Mutations in a minibinder against dihydrofolate reductase

The target was dihydrofolate reductase from the Terrabacteria group.

Target sequence: MISLIAAVGKNNELGLDNHLIFNIPGDLKFFRNTTLGKTVIMGRKTYESIGKPLPKRINIVVSNSLKETDGITIINSFEEVLEKYLNSEEEVFIIGGESLYNYFINYAQNIYLTKVYANAVADKYFPSFDENNYNQTLLGENKENNLEYKHILYRRKNER

Starting binder sequence: MSEEEKYAQKNPYLVDYIFDALEEGEKEENLEELYEKFEEESDGKFKFTFEFFKKVWLIQKKQ

Predicted starting complex, target first:
């Protein structure tokens, strides 16, 4: 089962120069609590931006050129990820970047969005998707560093 | 706060490292040792000062 998790601005802003745009400590805690003990899947640039494997998770990096090292597993293509996890009962999390979100949005069972009520300059964006295909659950909301945000879980309707 | 420090507050590895230590009962009096371990384990990849590391720890402790 493939899930996406991201924090986005009002115009789906994800990142600028390989960095997260919004400074929301509570969202990073939410990210950790949601993904802890799970498999996280990321592109090479996202891995390089984080800098080290995330502790207490299985870290998968999708890359044709990166060598497997301690703490990460390499998968060479998006198609291989899809083959392994689409119909698995294991929930795996796509954590970025833009190219992974663009590919996997079409297969997502769950989409965990932190919606930040702000605009920002960005060079990476989360894809648009048809929200009518999903049931929405408000998981929480807060305000930090003058940024209002909501944690919304989108669950695909035709699951049964 | 510098631009680098603003970005570092958003780094999932730093935040996760600190939160993991908080769950294991790490205390403020041991933060210098924790920071040295963080620097060693990260191979100096991040350019955080101890003062900044302590600020993020205090923020996460309140969560």
């Amino acid at each position: 089962m493939i899930s996406l998790i991201a924090a986005v601005g009002k115009n789906n802003e994800l990142g600028l120069d390989n960095h997260l745009i919004f400074n929301i400590p509570g969202d990073l805690k939410f990210f950790r609590n949601t993904t802890l003990g799970k498999t996280v899947i990321m592109g090479r640039k996202t891995y390089e931006s984080i800098g080290k494997p995330l502790p207490k998770r299985i870290n998968i990096v999708v890359s044709n050129s990166l060598k497997e090292t301690d703490g990460i597993t390499i998968i060479n293509s998006f198609e291989e990820v899809l083959e392994k996890y689409l119909n698995s009962e294991e929930e795996v999390f796509i954590i970025g970047g833009e190219s992974l979100y663009n590919y996997f949005i079409n297969y997502a069972q769950n989409i965990y969005l932190t919606k930040v009520y702000a605009n920002a300059v960005a060079d990476k964006y989360f894809p648009s998707f048809d929200e009518n295909n999903y049931n929405q659950t408000l998981l929480g909301e807060n305000k930090e560093n003058n940024l209002e945000y909501k944690h919304i879980l989108y669950r695909r309707k035709n699951e049964r | 706060m510098s631009e680098e420090e603003k970005y570092a507050q958003k780094n999932p590895y730093l935040v996760d490292y600190i939160f993991d230590a908080l769950e294991e009962g790490e205390k403020e009096e041991n933060l210098e040792e924790l920071y040295e371990k963080f620097e060693e384990e990260s191979d100096g990849k991040f350019k955080f000062t101890f003062e900044f590391f302590k600020k993020v720890w205090l923020i996460q402790k309140k969560q």

All structures, and every judgment of whether a mutation helped, hurt or preserved binding, were computed rather than measured.

1. Asp16Leu replaced an aspartate in binder helix 2 that formed salt bridges with target Arg32 and Arg57 and lay against Arg32 and Pro55. What it did to predicted binding was weaken it, and the starting design stayed. The mutant could not be placed reliably on the target, probably because leucine offered the arginines no opposing charge.

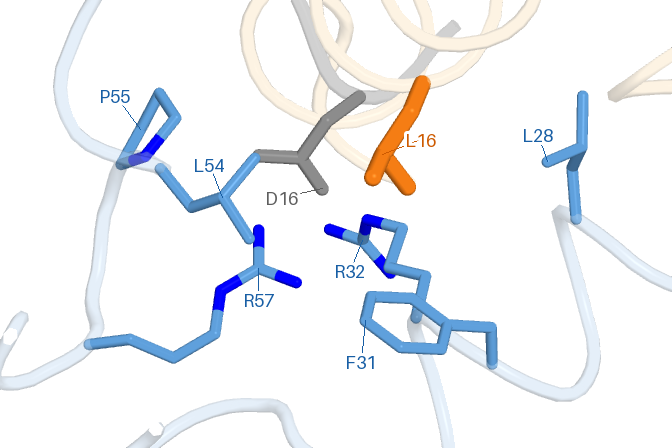
Asp16Leu with target Arg32, Pro55 and Arg57, showing the old side chain in gray, the new one in orange and target residues in blue. In every panel, a dashed line is a polar contact in that particular model; some don't hold up in repeat predictions, and the text doesn't count them.

2. Glu41Arg reversed the charge of a residue in binder helix 3 that only grazed target Lys52. It appeared to have no effect on predicted binding and was not kept. Arginine made equally faint contact with Lys52, suggesting that charge mattered little at this edge.

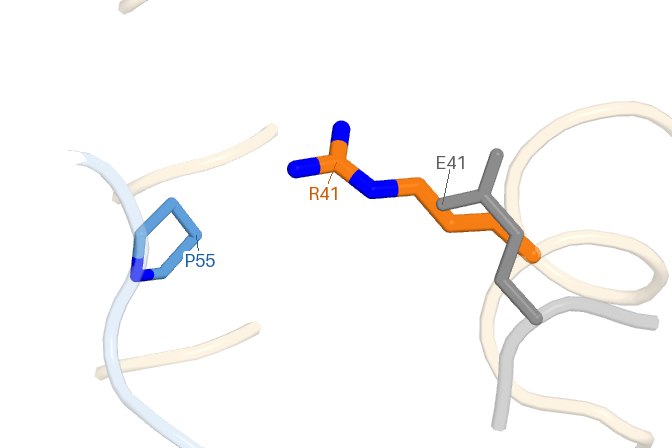
Glu41Arg with target Pro55.

3. Gln63Leu changed the binder's C-terminal residue, which hydrogen-bonded to target Glu144, rested against Lys29 and made a backbone hydrogen bond to that lysine. As long as it was included, the binder was predicted to outbind the starting design by far, so this mutant became the best design so far. Leucine kept the backbone bond and settled against target Pro25, giving up the other contacts, while binder Asp20 stopped packing against target Lys56. A nonpolar contact with the proline ring may have been worth more than a hydrogen bond competing with water.

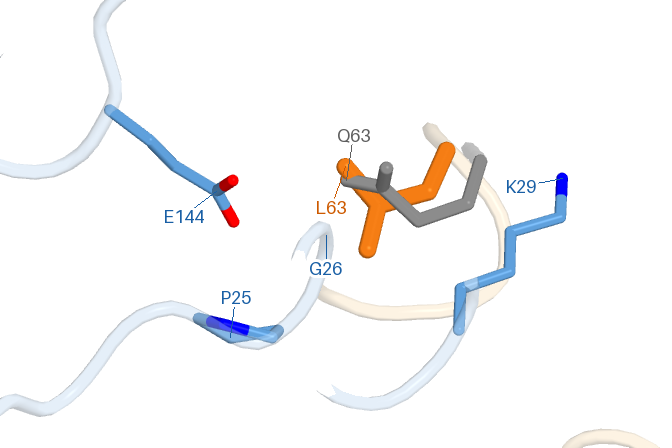
Gln63Leu with target Pro25, Gly26, Lys29 and Glu144.

4. Asp16Ser put a small polar residue in place of the binder aspartate paired with target Arg32 and Arg57. Applied to this binder, it yielded far looser predicted binding and was discarded. No dependable bound arrangement emerged. A short, neutral hydroxyl presumably could not substitute for the carboxylate beside the arginines.

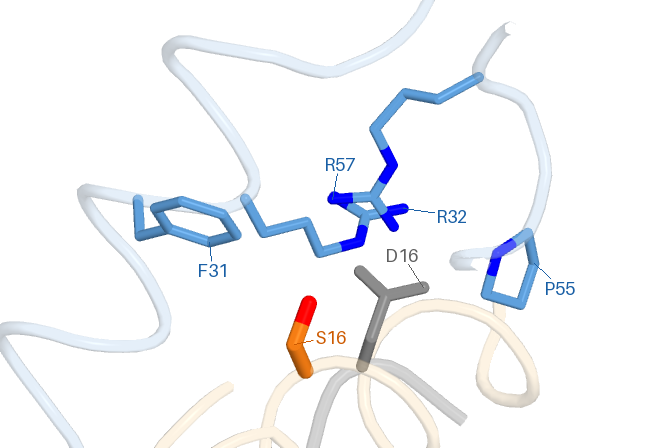
Asp16Ser with target Phe31, Arg32, Pro55 and Arg57.

5. Glu41His introduced an imidazole ring where the binder's glutamate lightly brushed target Lys52. Taken on its own, it appeared to disfavor modelled binding strongly, and glutamate stayed. The mutant's position on the target was uncertain. The contacts did not explain so large a loss, especially as arginine had been tolerated here.

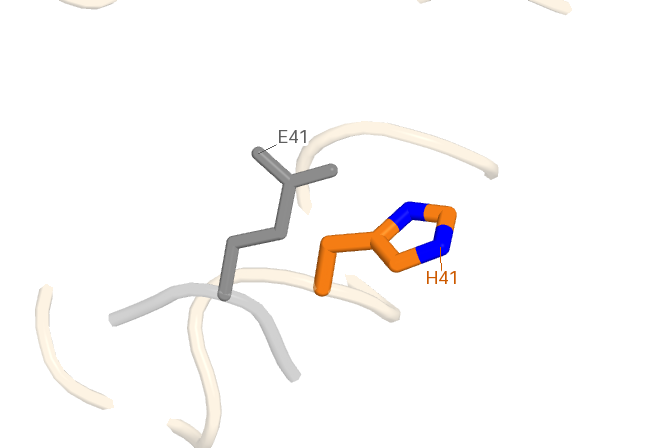
Glu41His, with no target residue near enough to be drawn.

6. Lys10Leu altered a lysine in binder helix 1 that hydrogen-bonded to the backbone of target Leu20 and Ile21 and lay along Leu20, Phe22 and Asn23. The mutant was expected to bind less avidly than the best design so far and was dropped. Leucine still touched Leu20 and Asn23, and binder Phe46 gained contact with target Lys52, but the hydrogen bonds and the Phe22 contact disappeared. This target loop probably favored a long side chain able to donate hydrogen bonds to its carbonyls.

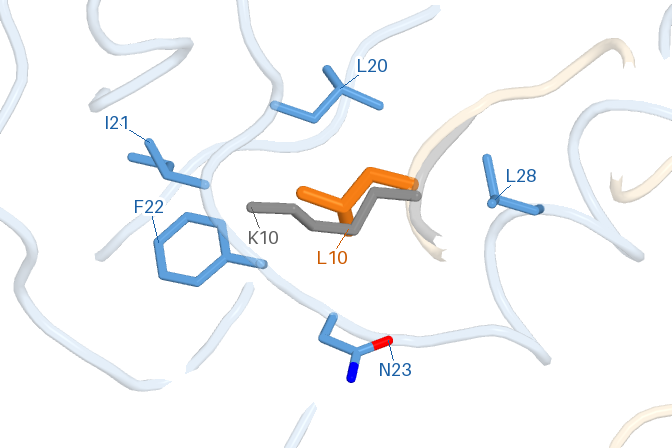
Lys10Leu with target Leu20, Ile21, Phe22 and Asn23.

7. Tyr13Asp exchanged an aromatic residue in binder helix 2, resting on target Lys52 and Pro55, for a short acidic one. What it did to computed binding was weaken it greatly, so tyrosine remained. The complex could not be modelled with confidence. The ring likely supplied a broad surface against the proline and the lysine's carbon chain, which a possible charge attraction could not replace.

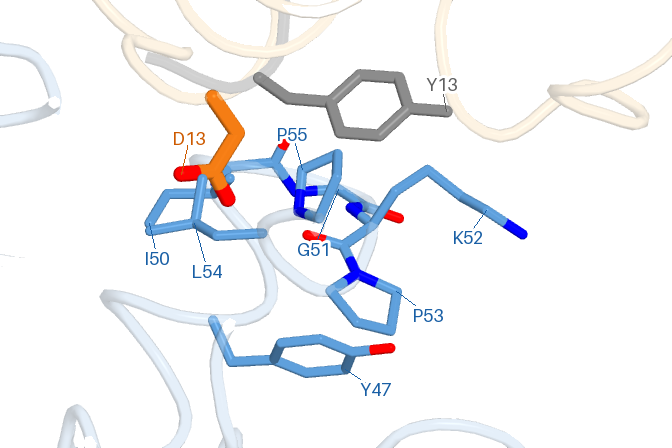
Tyr13Asp laid onto the earlier design's pose, with target Lys52, Pro55 and neighboring residues.

8. Asn11His changed a binder loop residue that hydrogen-bonded to the backbone of target Ser49 and Ile50 and leaned on Ile50. It appeared to impair predicted binding and was set aside. Histidine scarcely reached either residue, suggesting that the ring could not reproduce the amide's bonding geometry. Contacts gained elsewhere did not make up the loss: binder Asp16 with target Pro55, binder Glu24 with target Lys56, and binder Lys45 with target Gly51.

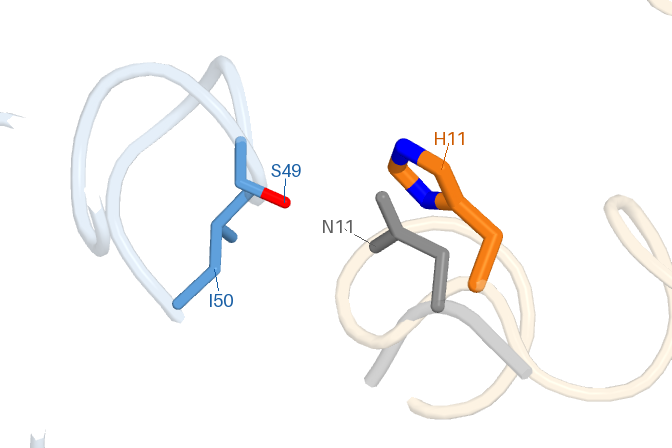
Asn11His with target Ser49 and Ile50.

9. Val15Ala shortened a side chain in binder helix 2 that sat against target Leu28. As long as it was included, the binder was predicted to outbind the best design so far, and it was carried forward with Gln63Leu. Alanine still touched Leu28, while binder Pro12 gained packing against target Phe31 and binder Lys45 hydrogen-bonded to the backbone of target Gly51. The smaller residue may have let the helix seat more closely, and alanine's preference for helices may also have helped.

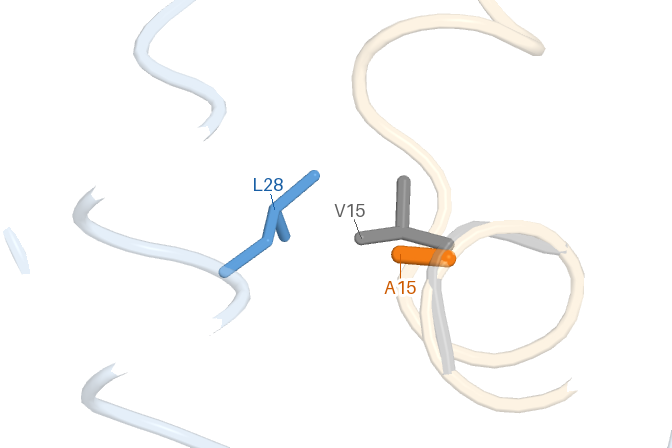
Val15Ala with target Leu28.

10. Tyr13Phe removed the hydroxyl from the binder ring lying on target Lys52 and Pro55. Applied to this binder, it yielded predicted binding equivalent to that of the best design so far and was not adopted. Phenylalanine preserved those contacts, and binder Lys45 added packing against target Gly51. Together with Tyr13Asp, this pointed to the ring as the useful part of tyrosine.

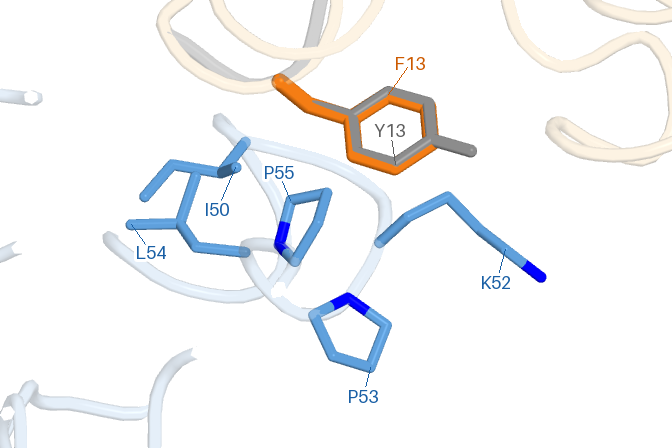
Tyr13Phe with target Lys52, Pro55 and neighboring residues.

11. Asp20Gln neutralized a residue in binder helix 2 that formed salt bridges with target Arg32 and Lys56. Taken on its own, it appeared binding-neutral in the predictions, and aspartate stayed. Glutamine only skimmed target Arg32, Pro55 and Lys56. The salt bridges seemed dispensable, perhaps because binder Asp16 and Glu23 already paired with target Arg32.

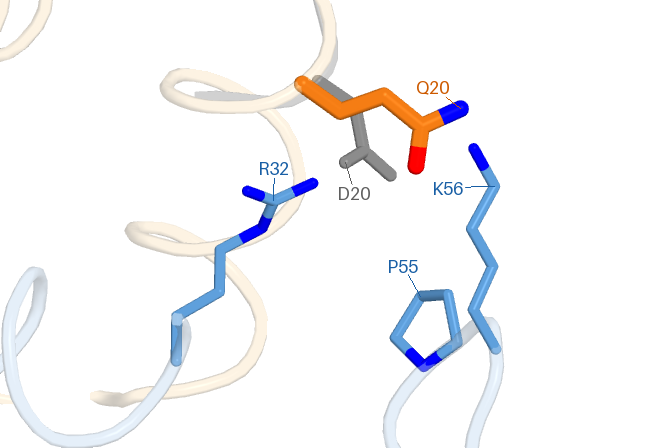
Asp20Gln with target Arg32, Pro55 and Lys56.

12. Lys45Leu replaced a binder loop lysine that hydrogen-bonded to the backbone of target Gly51. The mutant was expected to bind much as the best design so far did and was not retained. Leucine lay against target Gly51 and Lys52, and binder Asp43 also gained packing on that lysine. The added packing may have offset the lost bond, or the bond may have contributed little.

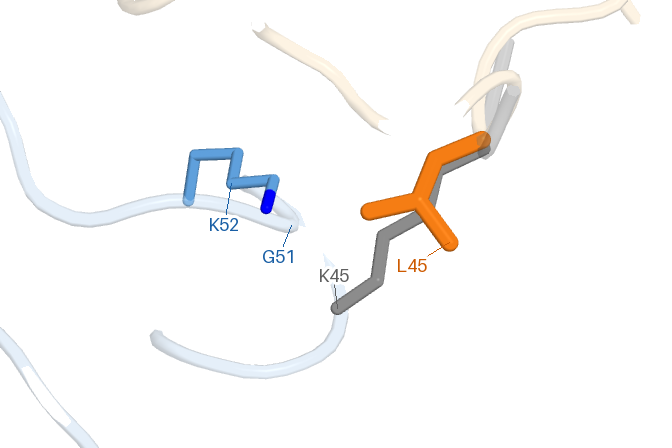
Lys45Leu with target Gly51 and Lys52.

13. Asp20Asn swapped the binder carboxylate bridging target Arg32 and Lys56 for an amide of similar size. What it did to predicted binding was leave it essentially as it was, so aspartate again remained. Asparagine made a hydrogen bond to Arg32 in place of the salt bridges. Like glutamine, it suggested that this position did not need a charge.

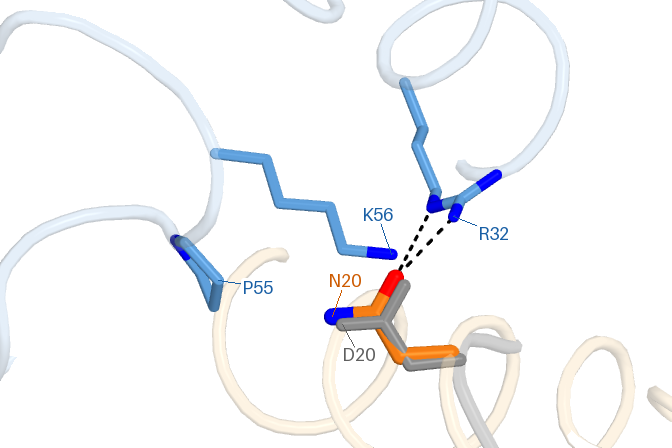
Asp20Asn with target Arg32, Pro55 and Lys56.

14. Ser42Thr added a methyl group to a residue in binder helix 3 that was in marginal contact with target Lys52. It appeared to have no effect on computed binding and was left out. Threonine packed against Lys52 and binder Lys45 against target Gly51, but binder Asp43 lost its salt bridge to target Lys52. These changes may have cancelled out.

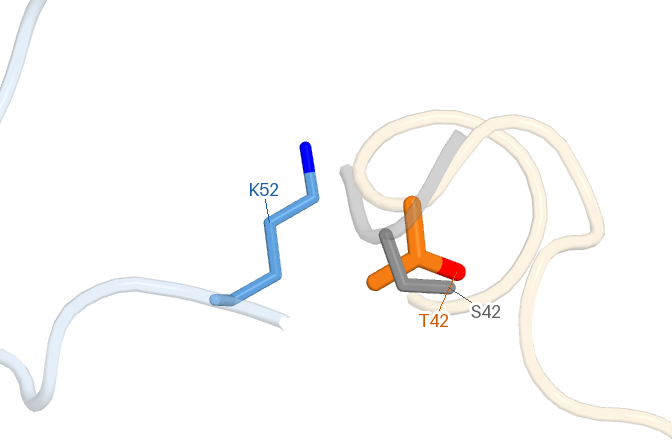
Ser42Thr with target Lys52.

15. Asp16Ile placed a branched hydrocarbon where the binder's aspartate paired with target Arg32 and Arg57 and touched Pro55. Applied to this binder, it yielded much looser predicted binding and was rejected. Isoleucine nestled against target Phe31, Arg32 and Leu54. Binder Asp20 and Glu24 gained contacts with target Lys56, as did binder Glu23 with target Arg32, but binder Lys10 lost its hydrogen bond to target Leu20 and its packing on Phe22 and Asn23. As with leucine and serine, the missing negative charge was the likeliest cause.

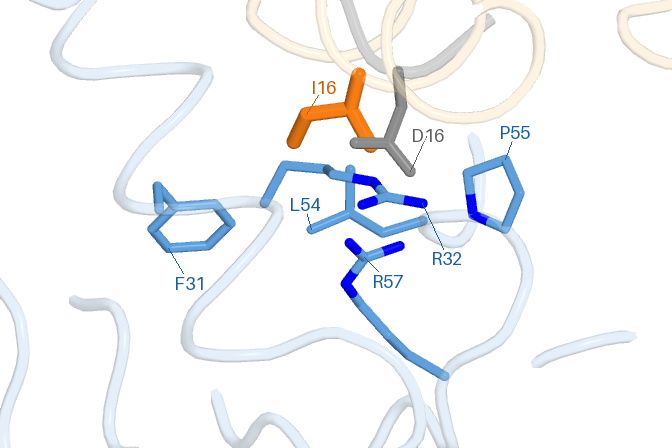
Asp16Ile with target Phe31, Arg32, Leu54, Pro55 and Arg57.

16. Lys45Gln put a neutral amide in place of the binder amine bonded to the backbone of target Gly51. Taken on its own, it appeared neutral for modelled binding and was not kept. Glutamine made the same hydrogen bond, and, like leucine, implied that the positive charge was unnecessary.

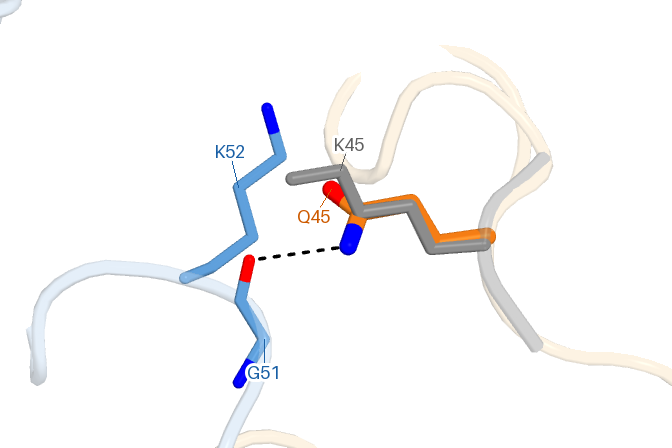
Lys45Gln with target Gly51 and Lys52.

The best design overall combined Val15Ala and Gln63Leu. It had a confidently modelled interface and was predicted to bind far better than the starting design.

Final binder sequence: MSEEEKYAQKNPYLADYIFDALEEGEKEENLEELYEKFEEESDGKFKFTFEFFKKVWLIQKKL

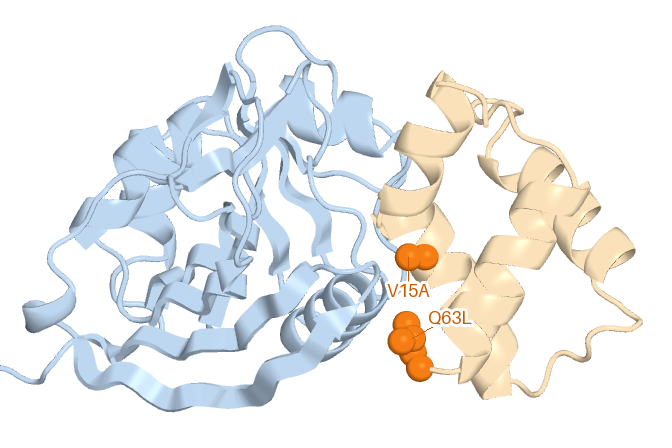
The final complex, with the target in pale blue, the binder in pale orange and the Val15Ala and Gln63Leu side chains as orange spheres.

The predictions favored a binder built around a carboxylate at position 16, facing target Arg32 and Arg57, and an aromatic ring at position 13, against target Lys52 and Pro55. They also favored hydrogen bonds from binder Lys10 and Asn11 to the backbone of the target's loops. The gains came from a small residue at binder position 15, beside target Leu28, and a nonpolar one at position 63, against target Pro25. Binder positions 20, 42 and 45 tolerated the mutations tried without benefit. The predictions argued against neutral replacements for binder Asp16, aspartate at position 13, leucine at position 10, and histidine at position 11 or 41.